Mutational analysis of a nanobody designed against an ArsR family regulator

The target is an ArsR family transcriptional regulator from Halobacteria.

Target sequence: MDPTSSQRYRRHSREDPRHETFQDDDVIQRVLEPLDDPDCLEILDAIDEEPLSAREIAETCDLPLSTSYRKLELLVDAGIVAQGVRLSSSGSHTSEYERLVDDVKLSVTPDGFTLRISRRDVDRR

Starting nanobody sequence: QVQLVESGGGLVQAEGSLRLSCLVSGDIFSNSALGWYRQAPGKQREFVARIYGGVFISYADSVRGRFTISKDNSKKTLYLQMGSLQPEDTAVYYCRLDARSGYWGQGTQVTVSS

Here is the predicted structure of the unmutated complex.
């Protein structure tokens, strides 16, 4: 008898596997922290279409490089951004940062907070 | 250069378990999205599981509840614990740096006999 797992998933999540729903307060706070930060929001706009290096982000967002790394760390910990690798023509590797999410929706209901994340489809290249 | 090397595959009987490992070379392991994919003979490669950020995990519906993805940042190793294995889980399993520019491992064979 295991009613908890099947019954808890009757919420209206869409069939799209790229949508995830969270109710854990620690997870929700981890995601909301960078979204309450104007610099983090500007970084997300800067990498919306293509990944950028930390230096490119700092230049585009007019931030000190050290600040850019600190904000990127928050975004990575929140699962909103991921670090990848860019291969230069010289064969050297440069880190770049990619946006992982399309949108984040917070719902406040009598049952508590619910966070829904829509992720980008990295399998479609 | 980034390389991903899978290990831990093999032959196992139905209802058995296996643990796959993926060693990732490079400094990006902790901050990357990392995933497992599989390809059965004659089929397209399909998503199995992904881990990203500090605690974010996604599974394909076909493996949810049976497989567990995890990682160890100090060892730069991604894991897939596979339980309750069935013959339809037979495939070559690949780990991937799960990004647009994506890097793939060479794969490890998992064969589940009835």

All structures and outcomes below are computed predictions about the interface, and none has been checked by experiment.

The starting nanobody, the initial reference, first receives p.Arg50Leu and p.Gly53Asp in CDR2. Arg50 lies against the like-charged target Arg119, and Gly53 grazes target Val76, Asp77 and Gly79. The pair is predicted to be severely damaging, and no reliable pose emerges. Repulsion between the new aspartate and target Asp77 is plausible, although neither mutation is isolated.

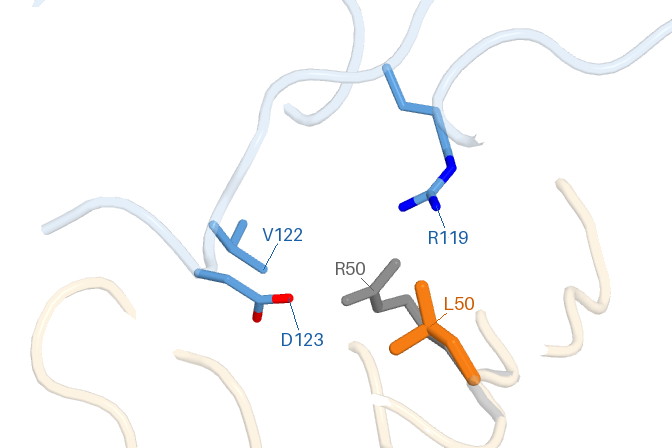
The p.Arg50Leu site, overlaid on the earlier pose, with the old side chain gray, the new one orange and target Arg119, Val122 and Asp123 blue. Only one of the repeated predictions is pictured each time, with dashes for its possible hydrogen bonds; the description keeps to bonds found in a majority of the models.

The next mutant combines p.Arg50Ile, beside target Arg119, with p.Gly54Asn, where the glycine makes a backbone hydrogen bond to target Asp77. The combination is predicted to be tolerated but is not adopted. The pose shifts, and neither new residue keeps a steady contact. Relief of arginine repulsion may offset the lost interactions.

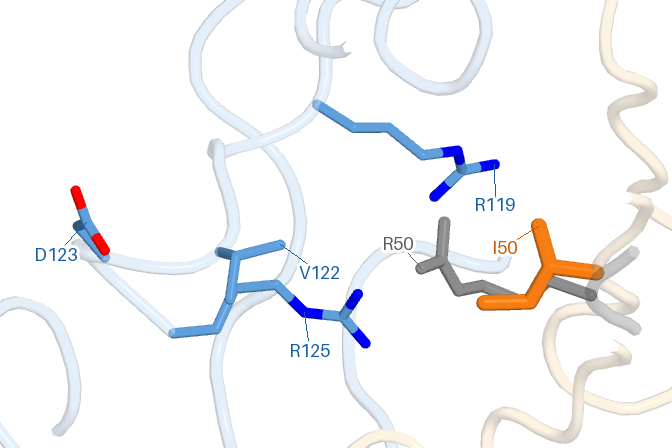
The p.Arg50Ile site with target Arg119, Val122, Asp123 and Arg125.

In CDR2, p.Tyr52Glu replaces a residue that hydrogen-bonds to target Glu20 and Arg119 and rests on Gly79 and Arg119. The mutant greatly underperforms in silico and cannot be placed with confidence. Glutamate probably sacrifices nonpolar packing while bringing negative charge near target Glu20.

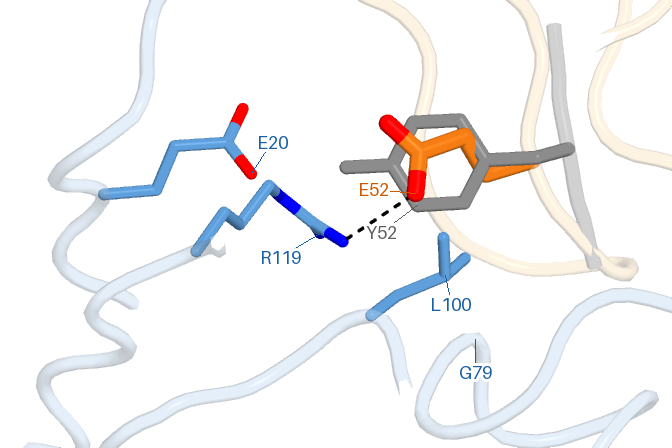
The p.Tyr52Glu site with target Glu20, Gly79, Leu100 and Arg119.

Another mutant joins p.Ser30Arg in CDR1 to p.Ala99Gly in CDR3. Ser30 has no stable partner, and Ala99 only brushes target Glu98. Predicted to be advantageous, both mutations enter the reference. Binder Arg30 forms a salt bridge with target Asp77, Gly99 makes only marginal contact, and framework Phe47 settles on target Asp16 and Pro17. The charge pairing is a likely contributor, but its effect cannot be separated from the glycine's.

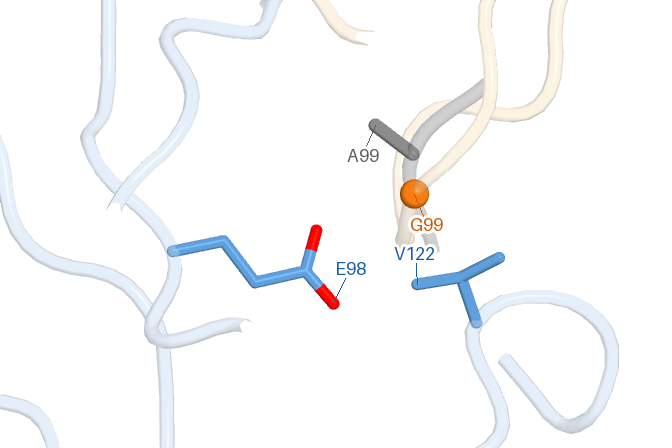
The p.Ala99Gly site with target Glu98 and Val122.

The CDR2 mutation p.Phe56Leu alters a residue lying on a largely nonpolar target patch of Phe22, Val27, Val31, Ala78 and Gly79. This mutant outperforms the reference in silico and replaces it. In a shifted pose, Leu56 retains target Phe22, Val31 and Gly79, while binder Val55 reaches target Ala78 and binder Arg96 bonds to the backbone of target Val122. A smaller hydrophobic side chain may let the loop seat more comfortably.

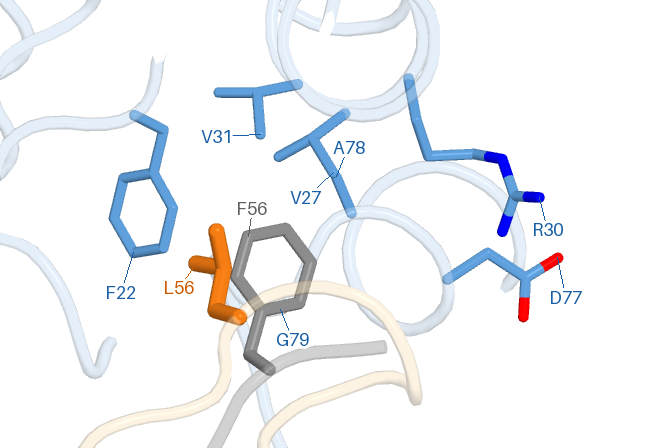
The p.Phe56Leu site with target Phe22, Val27, Val31, Ala78 and Gly79.

Next, p.Tyr59Asn in CDR2 accompanies p.Gly102Asp in CDR3. Tyr59 lightly touches target Pro17, and Gly102 has no consistent contact. Together they are predicted to be harmful. Neither replacement engages the target, but the pose moves and binder Arg50 and Val55 lose packing contacts, suggesting an indirect effect on loop shape.

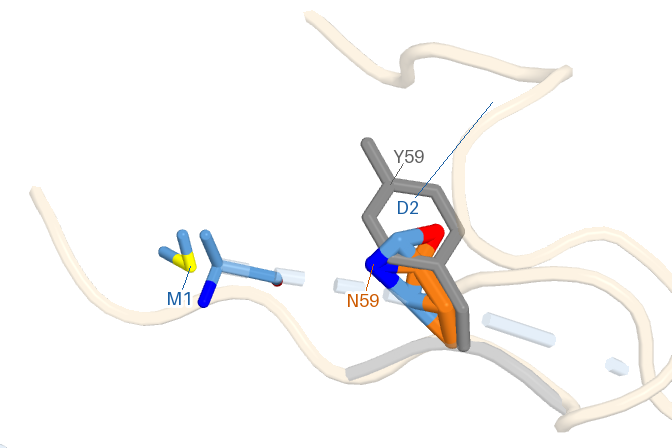
The p.Tyr59Asn site with target Met1 and Asp2.

Two hydroxyls are removed by p.Ser32Ala in CDR1 and p.Ser58Ala in CDR2. Ser32 skims target Ala82 and Gln83, while Ser58 hydrogen-bonds to target Glu20. The change is predicted to be harmless, and the reference stands. Ala32 remains peripheral, and Ala58 rests against target Glu20, whose new salt bridge with binder Arg50 may compensate for the lost bond.

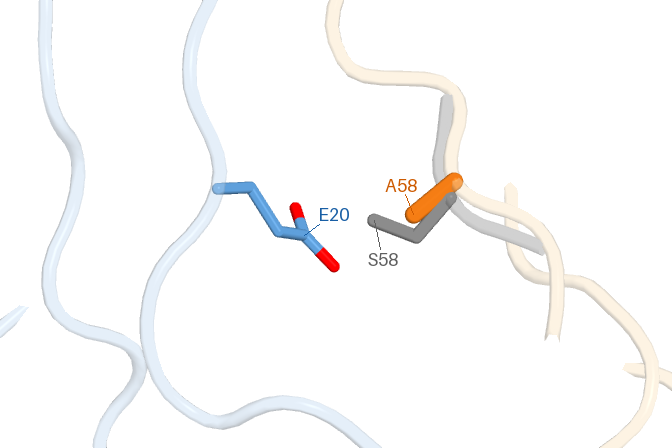
The p.Ser58Ala site with target Glu20.

The mutations p.Arg50Tyr and p.Arg96Ile remove two positive charges. Arg50 now pairs with target Asp16 as well as lying on Arg119, and Arg96 in CDR3 bonds to the backbone of target Val122. In silico, the mutant underperforms. The pose shifts, Tyr50 keeps only the packing on target Arg119, and Ile96 disengages. Losing the salt bridge may matter, since the earlier, tolerated isoleucine at position 50 arose in a design that had no such bridge to lose.

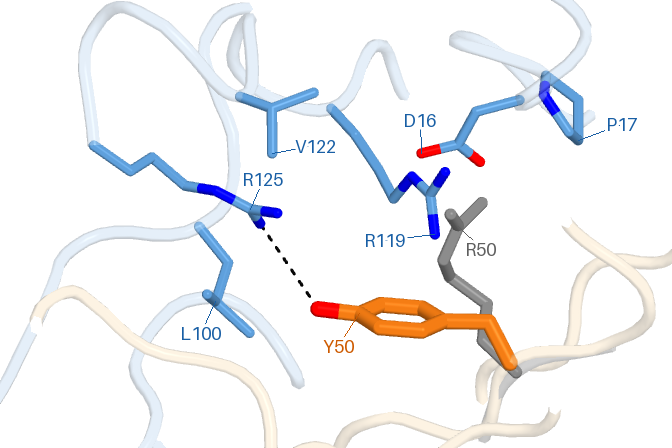
The p.Arg50Tyr site with target Asp16, Pro17, Leu100 and Arg119.

With p.Leu56Thr, a small polar residue replaces the leucine touching target Phe22, Val31 and Gly79. The predicted effect is very harmful. Thr56 hydrogen-bonds to target Arg119 but keeps only Phe22 from the patch, so the bond apparently cannot repay the lost hydrophobic contact.

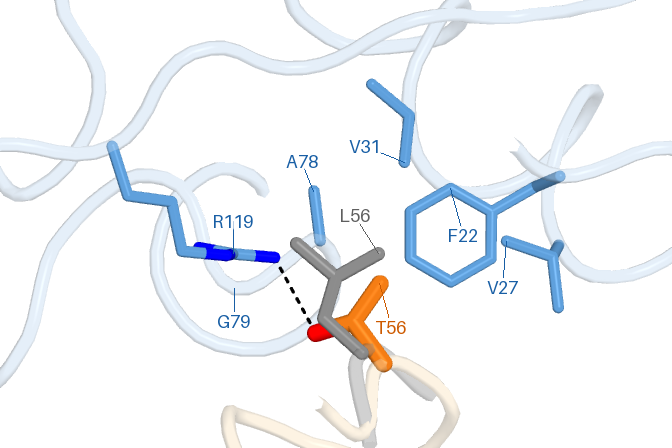
The p.Leu56Thr site with target Phe22, Val31, Gly79 and Arg119.

At the same nonpolar patch, p.Leu56Tyr introduces a hydroxylated ring. This mutant underperforms by a wide margin in silico. Tyr56 contacts target Phe22, Val27, Val31 and Ala78 and bonds to the Ala78 backbone, but the pose moves and binder Arg50 loses its bridge to target Asp16. The bulk and polar tip may be accommodated at the expense of neighboring interactions.

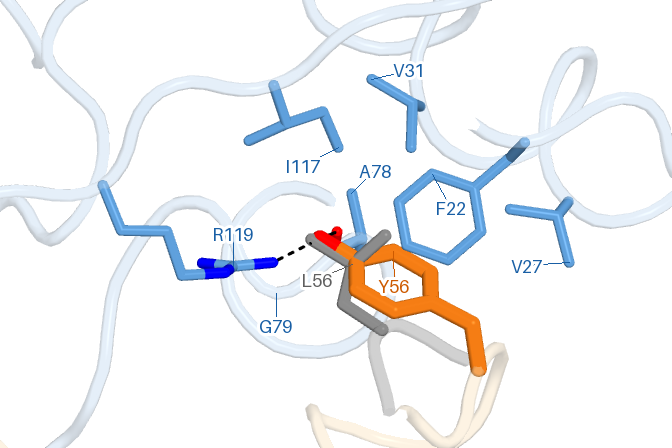
The p.Leu56Tyr site with target Phe22, Val27, Val31 and Ala78.

The mutation p.Tyr52Leu changes a ring that now rests on target Gly79, Leu100 and Arg119. It is predicted to be tolerated, without displacing the reference. Leu52 preserves the first two contacts. Set beside the glutamate result, this suggests that nonpolar packing matters more here than the ring or its hydroxyl.

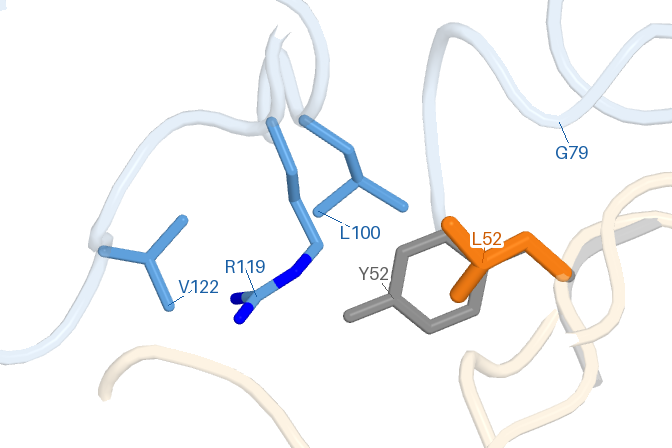
The p.Tyr52Leu site with target Gly79, Leu100 and Arg119.

In CDR3, p.Arg100Tyr replaces an arginine that leans on target Pro51, bonds through its backbone to Glu98 and lies near the like-charged Arg124. The mutant draws level in silico and is not retained. Tyr100 keeps the Pro51 contact and the bond, and adds packing against target Glu98. A backbone interaction is plausibly indifferent to this side-chain exchange.

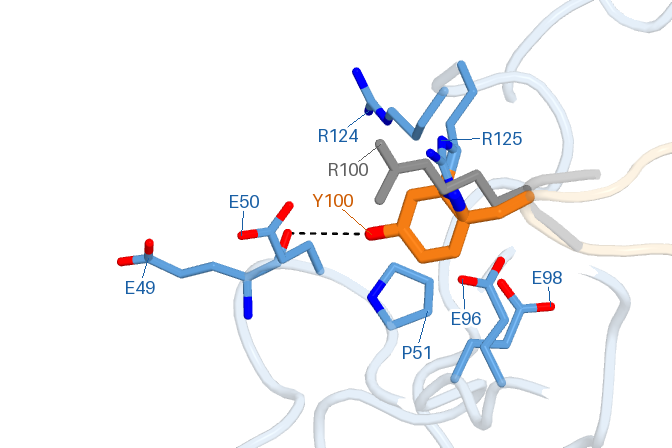
The p.Arg100Tyr site with target Pro51, Glu98 and Arg124.

The mutation p.Gly53Tyr adds a large side chain where CDR2 passes close to target Val76, Asp77 and Gly79. It is predicted to be highly damaging. Tyr53 both touches and hydrogen-bonds to target Asp77, but binder Val55 leaves target Ala78 and binder Arg96 loses its bond. The loop may need glycine's small size or backbone freedom beside this helix.

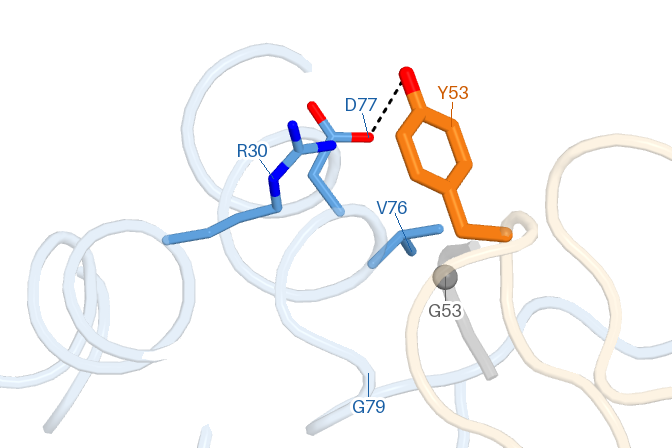
The p.Gly53Tyr site with target Arg30, Val76, Asp77 and Gly79.

In p.Gly102Pro, proline replaces a CDR3 glycine with no stable target partner. The mutant underperforms the reference in silico. Pro102 also lacks a partner, while binder Arg96 trades its bond to target Val122 for a salt bridge with Asp123. These contacts do not clearly explain the loss, which may reflect a constrained backbone.

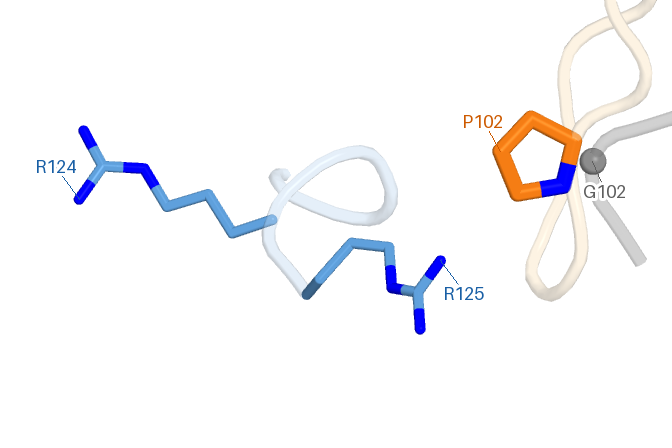
The p.Gly102Pro site with target Arg124 and Arg125.

A further mutant pairs p.Gly53Tyr, beside target Asp77, with p.Arg100Lys, at the contact with target Pro51 and Glu98. The prediction is that the pair is severely harmful, and no dependable pose results. Tyrosine at position 53 is the likelier cause, given its effect alone.

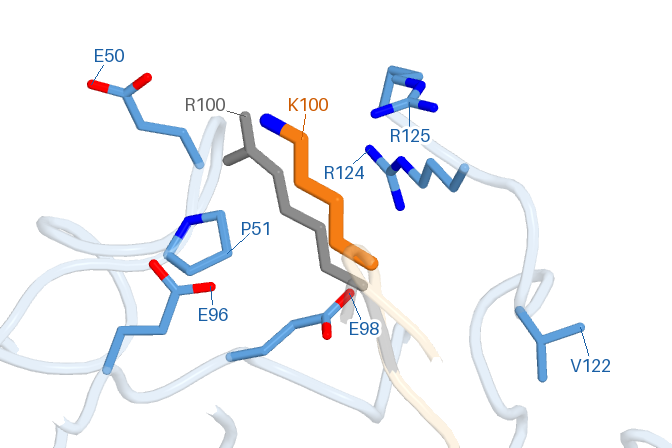
The p.Arg100Lys site with target Pro51, Glu98 and Arg124.

The mutations p.Leu56Ile and p.Arg96Ala alter the leucine on target Phe22, Val31 and Gly79 and the arginine bonded to target Val122. They are predicted to be harmless, and the reference is unchanged. Ile56 keeps the leucine's partners and adds target Ile117, while Ala96 loses contact. The patch appears to accept either aliphatic isomer, and the arginine's bond seems dispensable in this setting.

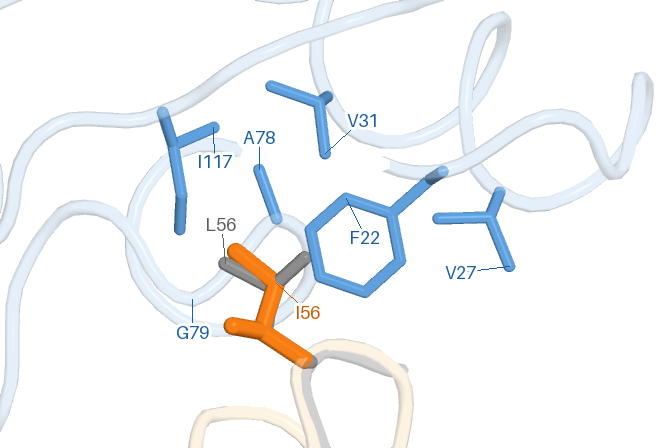
The p.Leu56Ile site with target Phe22, Val31, Gly79 and Ile117.

Next, p.Ile57Leu in CDR2 is combined with p.Asp98Thr in CDR3. Ile57 grazes target Glu20 and Phe22, and binder Asp98 lies against target Val122. This combination is predicted to be damaging. Leu57 stays marginal, while Thr98 adds contact with target Asp123, as do binder Tyr37 and Arg50. Binder Arg50 leaves target Arg119 and Arg96 loses its bond, but this mixed rearrangement offers no clear cause.

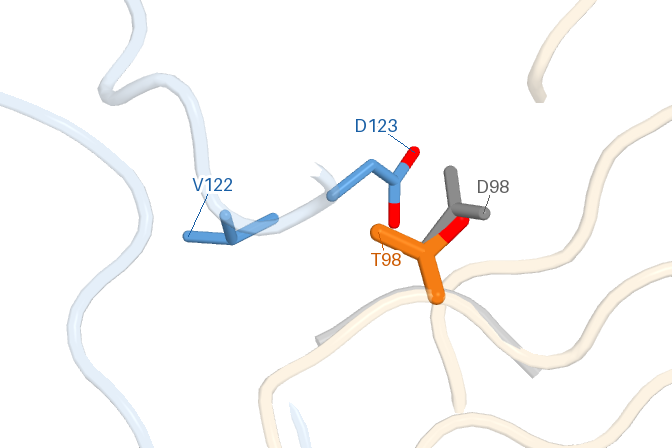
The p.Asp98Thr site with target Val122 and Asp123.

The CDR3 mutation p.Ser101Thr adds a methyl group to a residue in slight contact with target Gly84 and Val85. Its predicted effect is neutral, and it is not carried forward. Thr101 only brushes target Val85, consistent with a position at the interface's edge.

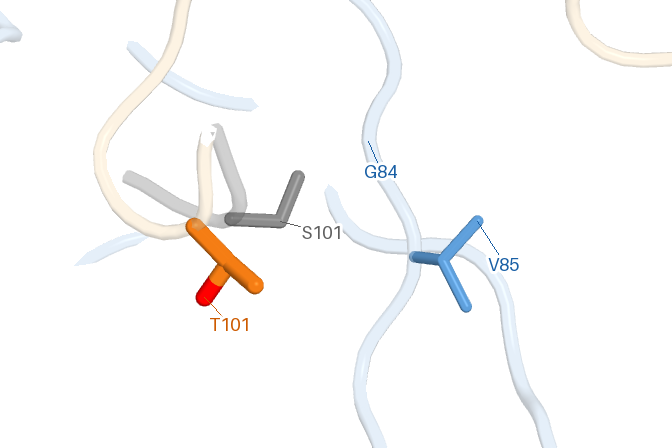
The p.Ser101Thr site with target Gly84 and Val85.

Another mutant carries p.Asn31Tyr and p.Leu56Asn. Asn31 in CDR1 rests on target Val76 and Gln83 and bonds to Gln83 through both backbone and side chain, while Leu56 occupies the nonpolar patch. The mutant underperforms heavily in silico and yields no trustworthy pose. A polar residue at position 56 is probably unsuitable, as threonine suggests, although disruption around target Gln83 may contribute.

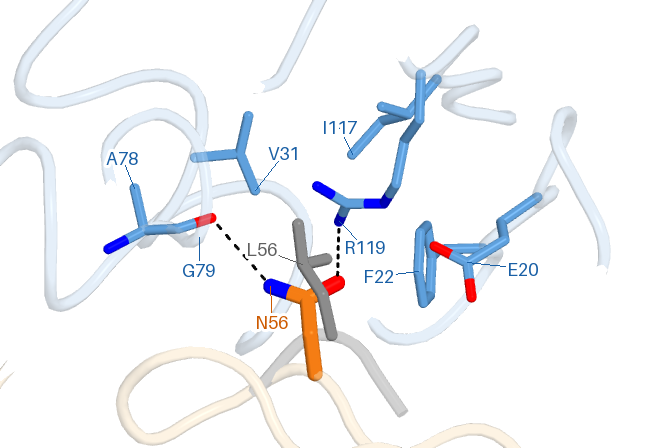
The p.Leu56Asn site with target Phe22, Val31, Ala78 and Gly79.

The best design overall carries p.Ser30Arg, p.Phe56Leu and p.Ala99Gly. It far outperforms the starting nanobody in silico, and its interface is predicted with confidence.

Final nanobody sequence: QVQLVESGGGLVQAEGSLRLSCLVSGDIFRNSALGWYRQAPGKQREFVARIYGGVLISYADSVRGRFTISKDNSKKTLYLQMGSLQPEDTAVYYCRLDGRSGYWGQGTQVTVSS

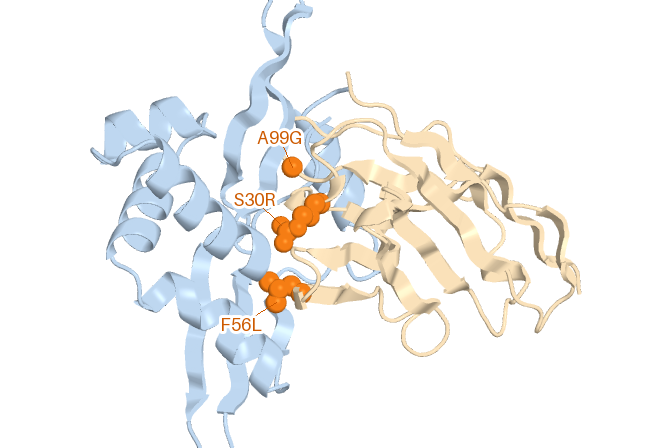
The final complex, with the target pale blue, the binder pale orange and side chains that differ from the start shown as orange spheres.

The predictions favor an interface centered on CDR2. Binder position 56 is best served by a medium-sized aliphatic side chain against target Phe22, Val31 and Gly79, with Val55 alongside on target Ala78. Position 52 suits tyrosine or leucine against target Gly79 and Leu100, and position 53 favors glycine. Around this core, binder Asn31 bonds to target Gln83, binder Arg50 pairs with target Asp16, and the backbone at position 100 bonds to target Glu98 with either arginine or tyrosine present. Framework Phe47 covers target Asp16 and Pro17, and framework Glu46 pairs with target Arg14. Binder Arg30 and Gly99 are favored as a pair, although the bridge to target Asp77 is not among the final model's contacts.

The predictions disfavor polar side chains at position 56, glutamate at 52, bulk at 53 and replacement of Gly102. They also caution against valuing a new hydrogen bond for its own sake, since several mutants gain one and still underperform sharply.